# Fitting a nanobody to the helices and loops of a DUF4224 protein

A surface that mixes charged side chains, greasy patches and exposed backbone poses an awkward chemical problem. Covering hydrophobic groups pays, but every polar group stripped of water along the way needs a new partner. The site considered here, on a DUF4224 domain-containing protein from Comamonadaceae, presented that mixture to a nanobody.

Target sequence: MSLFLNAEDIAELTGIRAGKDGKSREERQIATLRQMKIPHYVNAVGRPVVARAVIEGTGAQPAPILSWEPRLAHG

Starting nanobody: EVQLVESGGGLVQPGGSLRLSCAASGFTLSDASMSWVRQAPGKGLEWIGRISRSGLRFYNPSLKSLVTISRDNSKNTLYLQMNSLRAEDTATYYCAKNGENSGLFDYEYGMDYWGQGTTVTVSS

All structures and effects on binding described here were computed, not measured in an experiment. Residues are numbered sequentially along each chain, without an antibody numbering scheme.

In the starting model, the binder's second antigen-binding loop, CDR2, lay against target E12 and L13, while CDR3 followed the target loop from G15 to D21. Binder framework residue W47 rested on target L13, M36 and I38. A script chose the replacements, making each mutant from the best design so far.

## CDR3 and the CDR2 strand

The first mutant carried G99A, at a CDR3 glycine with no lasting contact with the target. Predicted affinity decreased, and the glycine stayed. The mutant could not be placed reliably on the target, so contacts offer no explanation, although the loop may need a backbone shape that glycine adopts easily.

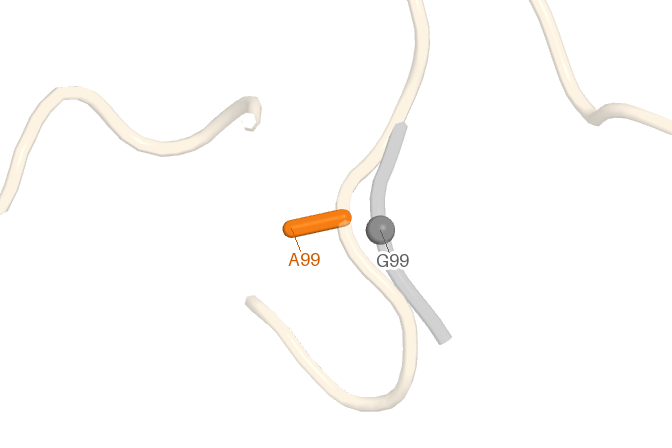
G99A, with no target residue near enough to draw; close-ups show old side chains in gray, new ones in orange and target residues in blue. Dashes in these pictures mark polar contacts in a single prediction; the text follows the consensus of the predictions, so the two can differ.

F58R and S102Y came together. Binder F58 had lain against target E12, L13 and I55, while S102 shared a backbone hydrogen bond with target G15. The pair was computed to be strongly unfavorable and was dropped. No dependable binding arrangement emerged. A charge beside hydrophobic residues could be responsible, as could the bulk added to CDR3.

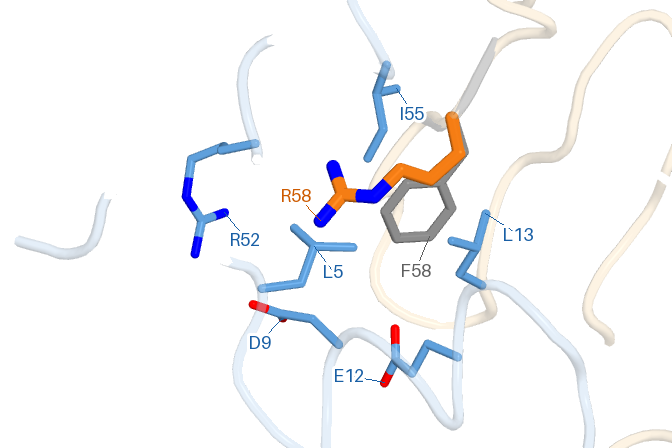
F58R among target L5, D9, E12, L13, R52 and I55.

Next were R57Y, at an arginine that only grazed target I55, and F105L, at a ring resting on target Q35. Predicted affinity increased greatly, making this the best design so far. Y57 packed against target T58 and G59 and formed a backbone-to-backbone hydrogen bond with target G57, while L105 still met Q35. Binder Y59 gained a hydrogen bond to the T58 backbone, and framework T68 reached target A60 and Q61. The tyrosine may have helped this target loop settle along the nanobody, though the paired change does not isolate its contribution.

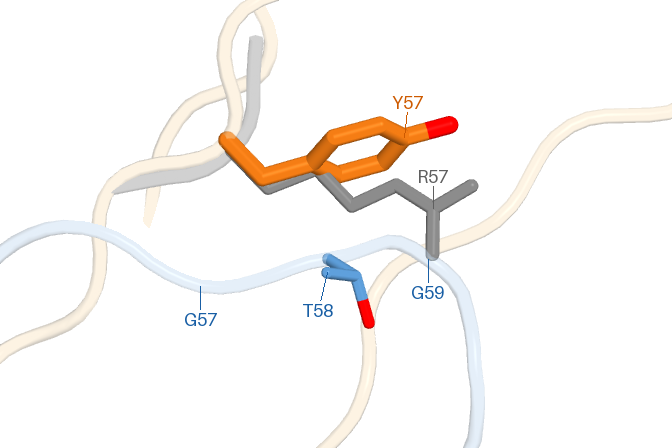
R57Y beside target G57, T58 and G59.

L56F enlarged a binder leucine that brushed target D9, E12 and E56. Predicted affinity was essentially unchanged, so leucine was retained. F56 only skimmed target E56, which binder F58 now also contacted. Position 56 probably sat too near the rim for a larger hydrophobic group to bury much surface.

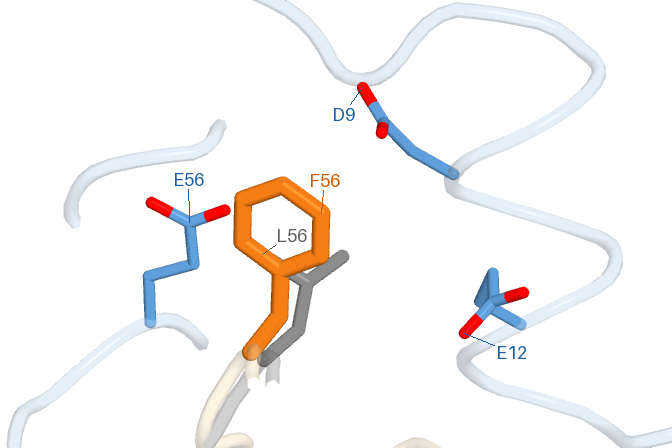
L56F near target D9, E12 and E56.

Y57T and F58H altered neighboring rings. Binder Y57 had held the target's G57 to G59 stretch, and F58 had covered target L5, E12, L13 and I55. The modelled interface deteriorated sharply, and neither replacement was kept. The mutant's position on the target was uncertain, but both new residues are smaller and offer less hydrophobic surface, a plausible cause.

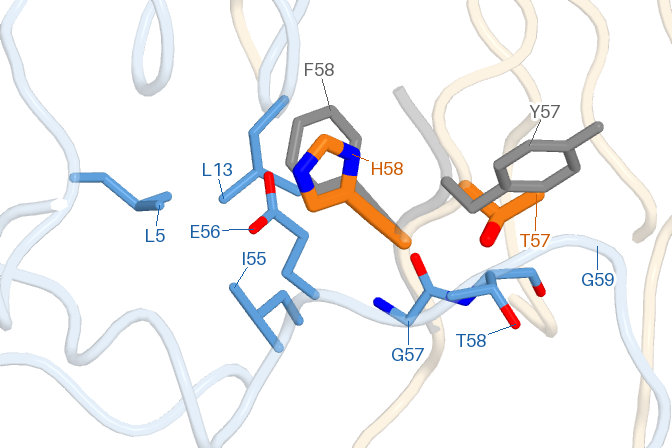
Y57T and F58H with target L5, L13 and I55 through G59.

Another mutant combined S54Y, at a serine hydrogen-bonded to target E12, with D106L, at an aspartate lacking a steady partner. It was expected to reduce affinity greatly and was set aside. There was no trustworthy complex to inspect. Tyrosine may have been too large to stand in for serine beside E12, or the leucine may have disturbed CDR3.

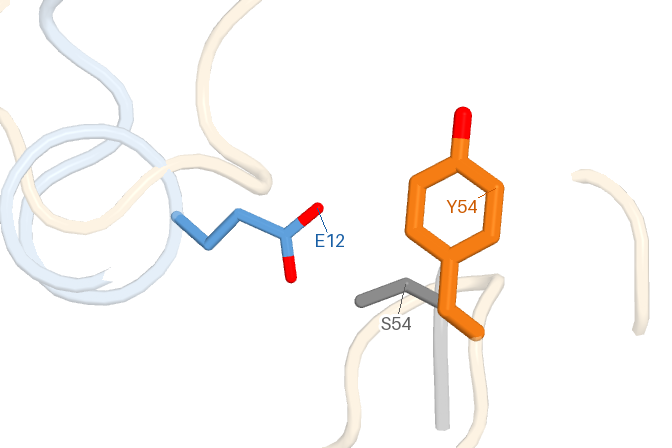
S54Y next to target E12.

Y57L and F58A returned to the binder rings lying on the target's G57 to G59 loop and its patch around L13 and I55. Predicted affinity decreased steeply, so both rings stayed. Again the model found no convincing placement. Alanine would leave most of the phenylalanine's space empty, though its effect cannot be separated from that of the leucine.

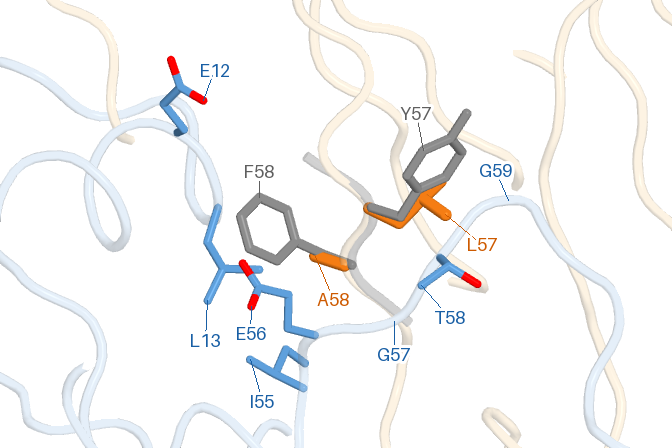
Y57L and F58A with target E12, L13 and I55 through G59.

## Around the target's acidic helix

R50L replaced a binder arginine that donated a hydrogen bond to the backbone of target E12. The modelled interface improved, and the leucine was carried forward. L50 packed against target L13. Nearby, binder R53 gained packing and a backbone hydrogen bond with E12, and F58 reached target D9. Binder S52 lost its hydrogen bond to E12, and the framework lost touch with target Q61. Leucine probably suited the hydrophobic L13 better than arginine, whose hydrogen bond may not have repaid the cost of partly burying a charge.

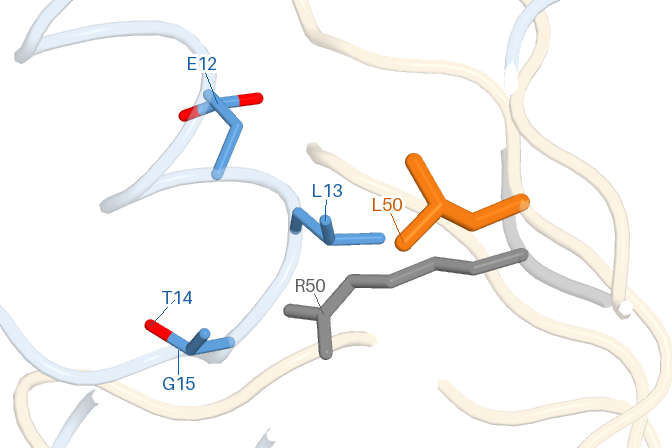
R50L facing target E12, L13, T14 and G15.

S52K put a lysine where a binder serine nestled against target E12. This was computed to be highly unfavorable, and serine remained. K52 still touched E12 and made a salt bridge with target D9, but it also approached the target's positively charged R52. Binder R53 lost its packing on E12, and N101 lost its hydrogen bond to the backbone of target R17. Repulsion and crowding seem to have outweighed the new salt bridge.

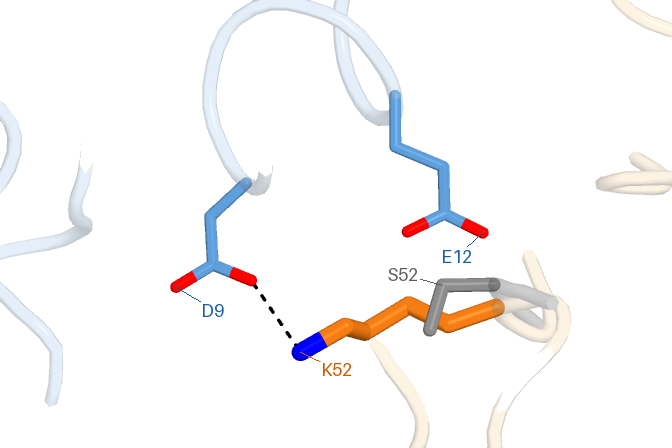
S52K beside target D9 and E12.

G55A changed a binder glycine with no persistent contact, while Y57R restored the original arginine in place of the tyrosine on target G57 to G59. Predicted affinity decreased, and the pair was discarded. A55 found no partner, and R57 kept the tyrosine's contacts, but binder R53 lost its backbone hydrogen bond and packing with target E12. Either alanine strained the CDR2 turn or arginine made a poorer surface for the target loop; both remain only possibilities.

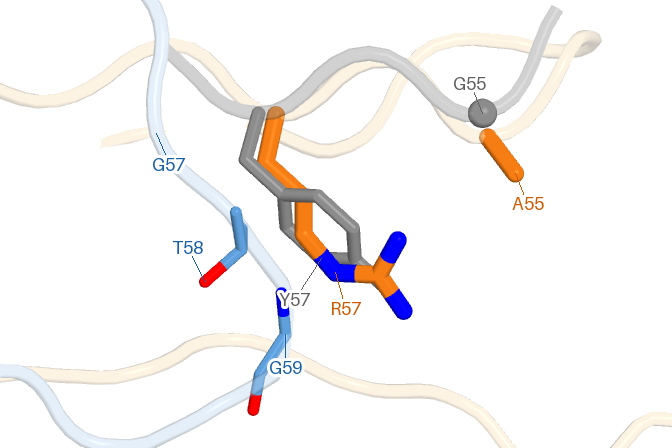
G55A and Y57R with target G57, T58 and G59.

S52R was paired with N101S. Binder S52 had leaned on target E12, and N101 had hydrogen-bonded to target R28 and the backbone of R17 and A18. The modelled interface deteriorated, leaving the best design so far unchanged. The nanobody shifted, and its new arginine formed salt bridges with target D9 and E12 while sitting near the target's own R52. Binder R53 lost its salt bridge to E12, and S101 scarcely reached R17. The new charge pairs apparently did not make up for the polar contacts surrendered.

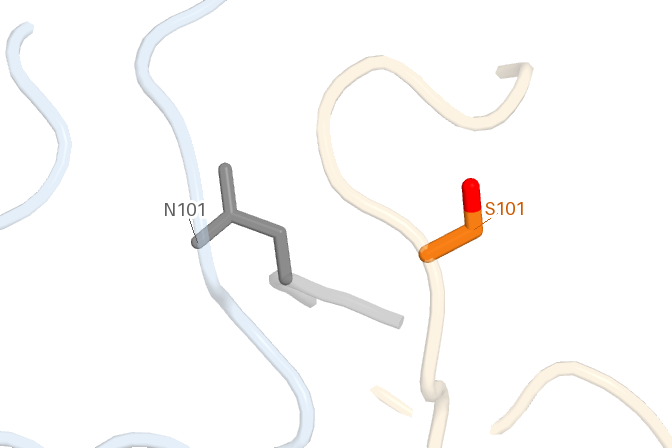
N101S, with no target residue near enough to draw.

## The flanks of the site

Y57F removed the hydroxyl from the binder ring on target G57 to G59, and L105F restored phenylalanine where leucine now touched target M36. Together they were expected to enhance affinity, and both were adopted. F57 preserved the tyrosine's contacts, suggesting that the hydroxyl was dispensable, while F105 spanned target Q35 and M36. Binder S33 gained a hydrogen bond to target E12, and N98 packed against target G15. Broader coverage of the Q35 and M36 helix was one likely benefit.

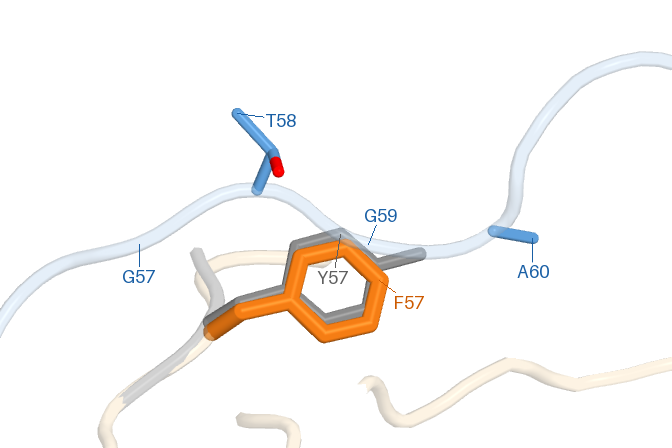
Y57F along target G57, T58, G59 and A60.

L56K introduced a charge at the binder leucine that lightly touched target D9, R52 and E56. The modelled interface was about as good as before, and the replacement was not kept. K56 formed a salt bridge with D9 but lay close to target R52. Hydrogen bonds to target E12 passed from binder S33 and R53 to S52 and S54. Gains and losses presumably cancelled.

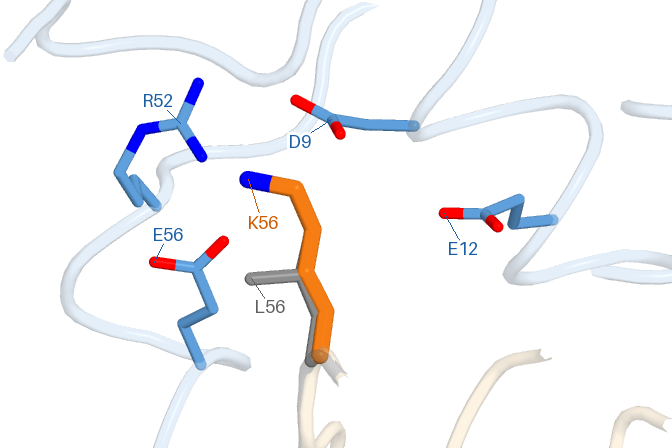
L56K among target D9, E12, R52 and E56.

F105L was then made alone, at the binder ring covering target Q35 and M36. Predicted affinity decreased, so phenylalanine stayed. L105 reached only Q35, binder S33 and N98 lost hydrogen bonds with target E12, and N98 came away from target G15. The larger ring appeared to support contacts beyond its own. This also hints that the earlier gain from R57Y with F105L came despite the leucine, although the surrounding design differed then.

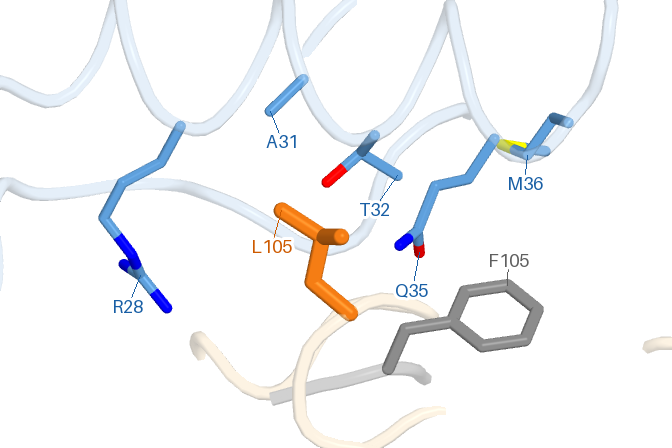
F105L with target R28, A31, T32, Q35 and M36.

## The hydrophobic patch and its neighboring loops

R53G and F58I changed two well-connected binder residues. R53 had formed salt bridges with target E8 and E12, despite target R17 nearby, and F58 had contacted target L5, D9, L13, I55 and E56. The combination was computed to be very unfavorable and was rejected. No reliable complex was obtained. Glycine cannot make those salt bridges, and branched isoleucine may fit poorly where a flat ring lay, so either could have contributed.

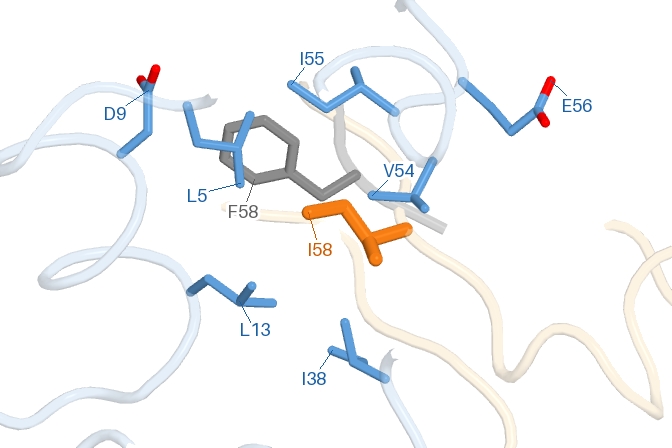
F58I among target L5, D9, L13, I38, V54, I55 and E56.

F58Y added a hydroxyl to the ring on that same patch, and S102V changed the serine whose backbone bonded to target G15. The modelled interface deteriorated severely, and neither was retained. Y58 kept most of its neighbors but lost target D9, while V102 preserved the backbone bond. Binder N98 lost its contacts with target E12 and G15, and R53 stopped packing on E12. These modest changes do not fully explain so large a drop; a buried hydroxyl or a strained CDR3 might.

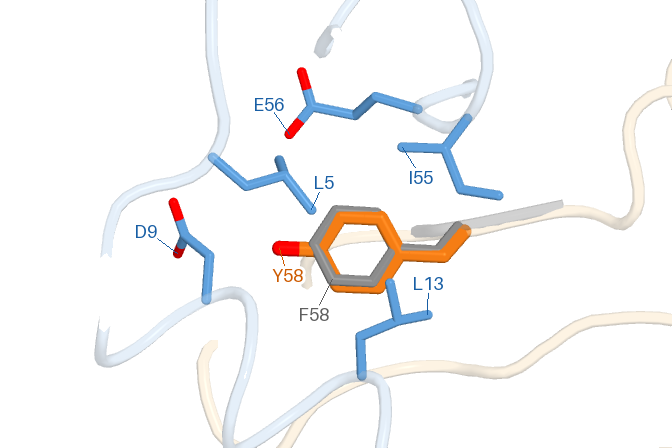
F58Y against target L5, D9, L13, I55 and E56.

S52D and F57W replaced the binder serine against target E12 and the ring along target G57 to G59. A large decrease in predicted affinity followed, and the mutant was dropped. Its binding geometry was unresolved. Aspartate could be repelled by target D9 and E12, and tryptophan may have been too bulky. Taken with the lysine and arginine mutants, this suggests that position 52 suited a small, neutral residue.

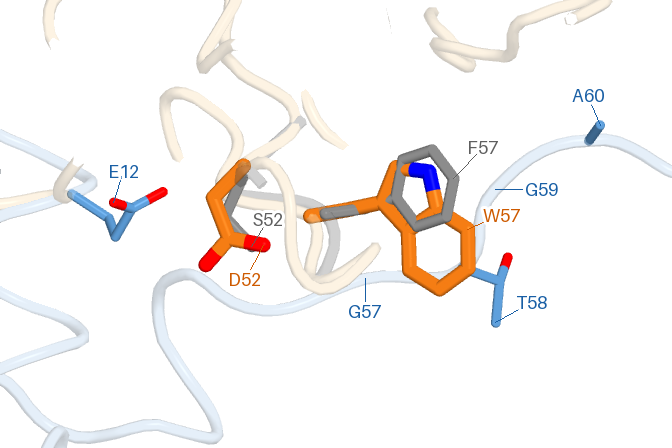
S52D and F57W with target E12 and G57 through A60.

F57I exchanged the ring on target T58 and G59 for a branched side chain, while N101R replaced the asparagine bonded to target R17, A18 and R28. The pair was expected to reduce affinity substantially and was not adopted. I57 kept the backbone bond to target G57 and the packing on T58, but no longer covered G59. R101 lost the asparagine's hydrogen bonds and sat near the like-charged target K20, and binder K64 lost its bond to the backbone of target V54. Reduced packing, missing hydrogen bonds and repulsion may all have played a part.

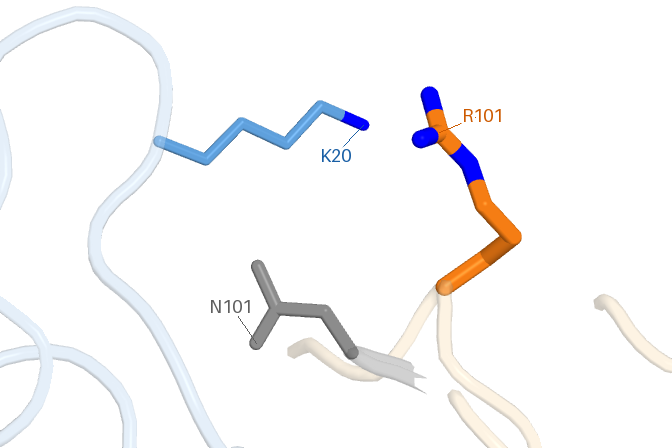
N101R near target K20.

## What this target wants from a binder

The best design overall differed from the start by R50L and R57F, with position 105 back at its original phenylalanine. Its predicted affinity was far higher than the starting design's, and its interface was modelled with confidence.

Final nanobody: EVQLVESGGGLVQPGGSLRLSCAASGFTLSDASMSWVRQAPGKGLEWIGLISRSGLFFYNPSLKSLVTISRDNSKNTLYLQMNSLRAEDTATYYCAKNGENSGLFDYEYGMDYWGQGTTVTVSS

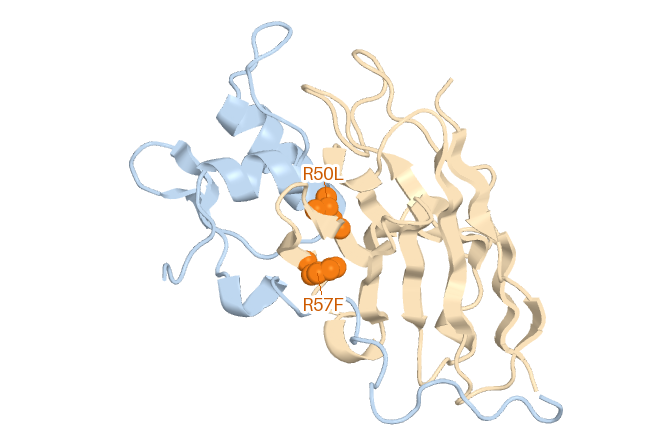
The whole final complex, with the target in pale blue, the binder in pale orange and side chains that differ from the start as orange spheres.

The predictions favored a hydrophobic center, with binder W47, L50 and F58 gathered around target L13. On one flank they favored phenylalanine over leucine at binder position 105, covering target Q35 and M36. On the other, the better designs had phenylalanine or tyrosine at position 57 against target T58 and G59, with binder Y59, K64 and I69 hydrogen-bonding to nearby target backbone.

Around that center, the favored designs kept a small, neutral S52 beside target E12, R53 paired with target E8 and E12, and N101 bonded to target R28 and the backbone of R17 and A18. Glycine was preferred to alanine at binder position 99, while position 56 accepted phenylalanine or lysine without benefit.

The predictions argued against adding charge at binder position 52, even when it formed a salt bridge, probably because space was limited and the target's acids had a basic neighbor. Every mutant that replaced F58 or N101, or enlarged S54 or S102, also lost predicted affinity. Each of those carried a second replacement, so the case for preserving these residues is suggestive, and most consistent for F58.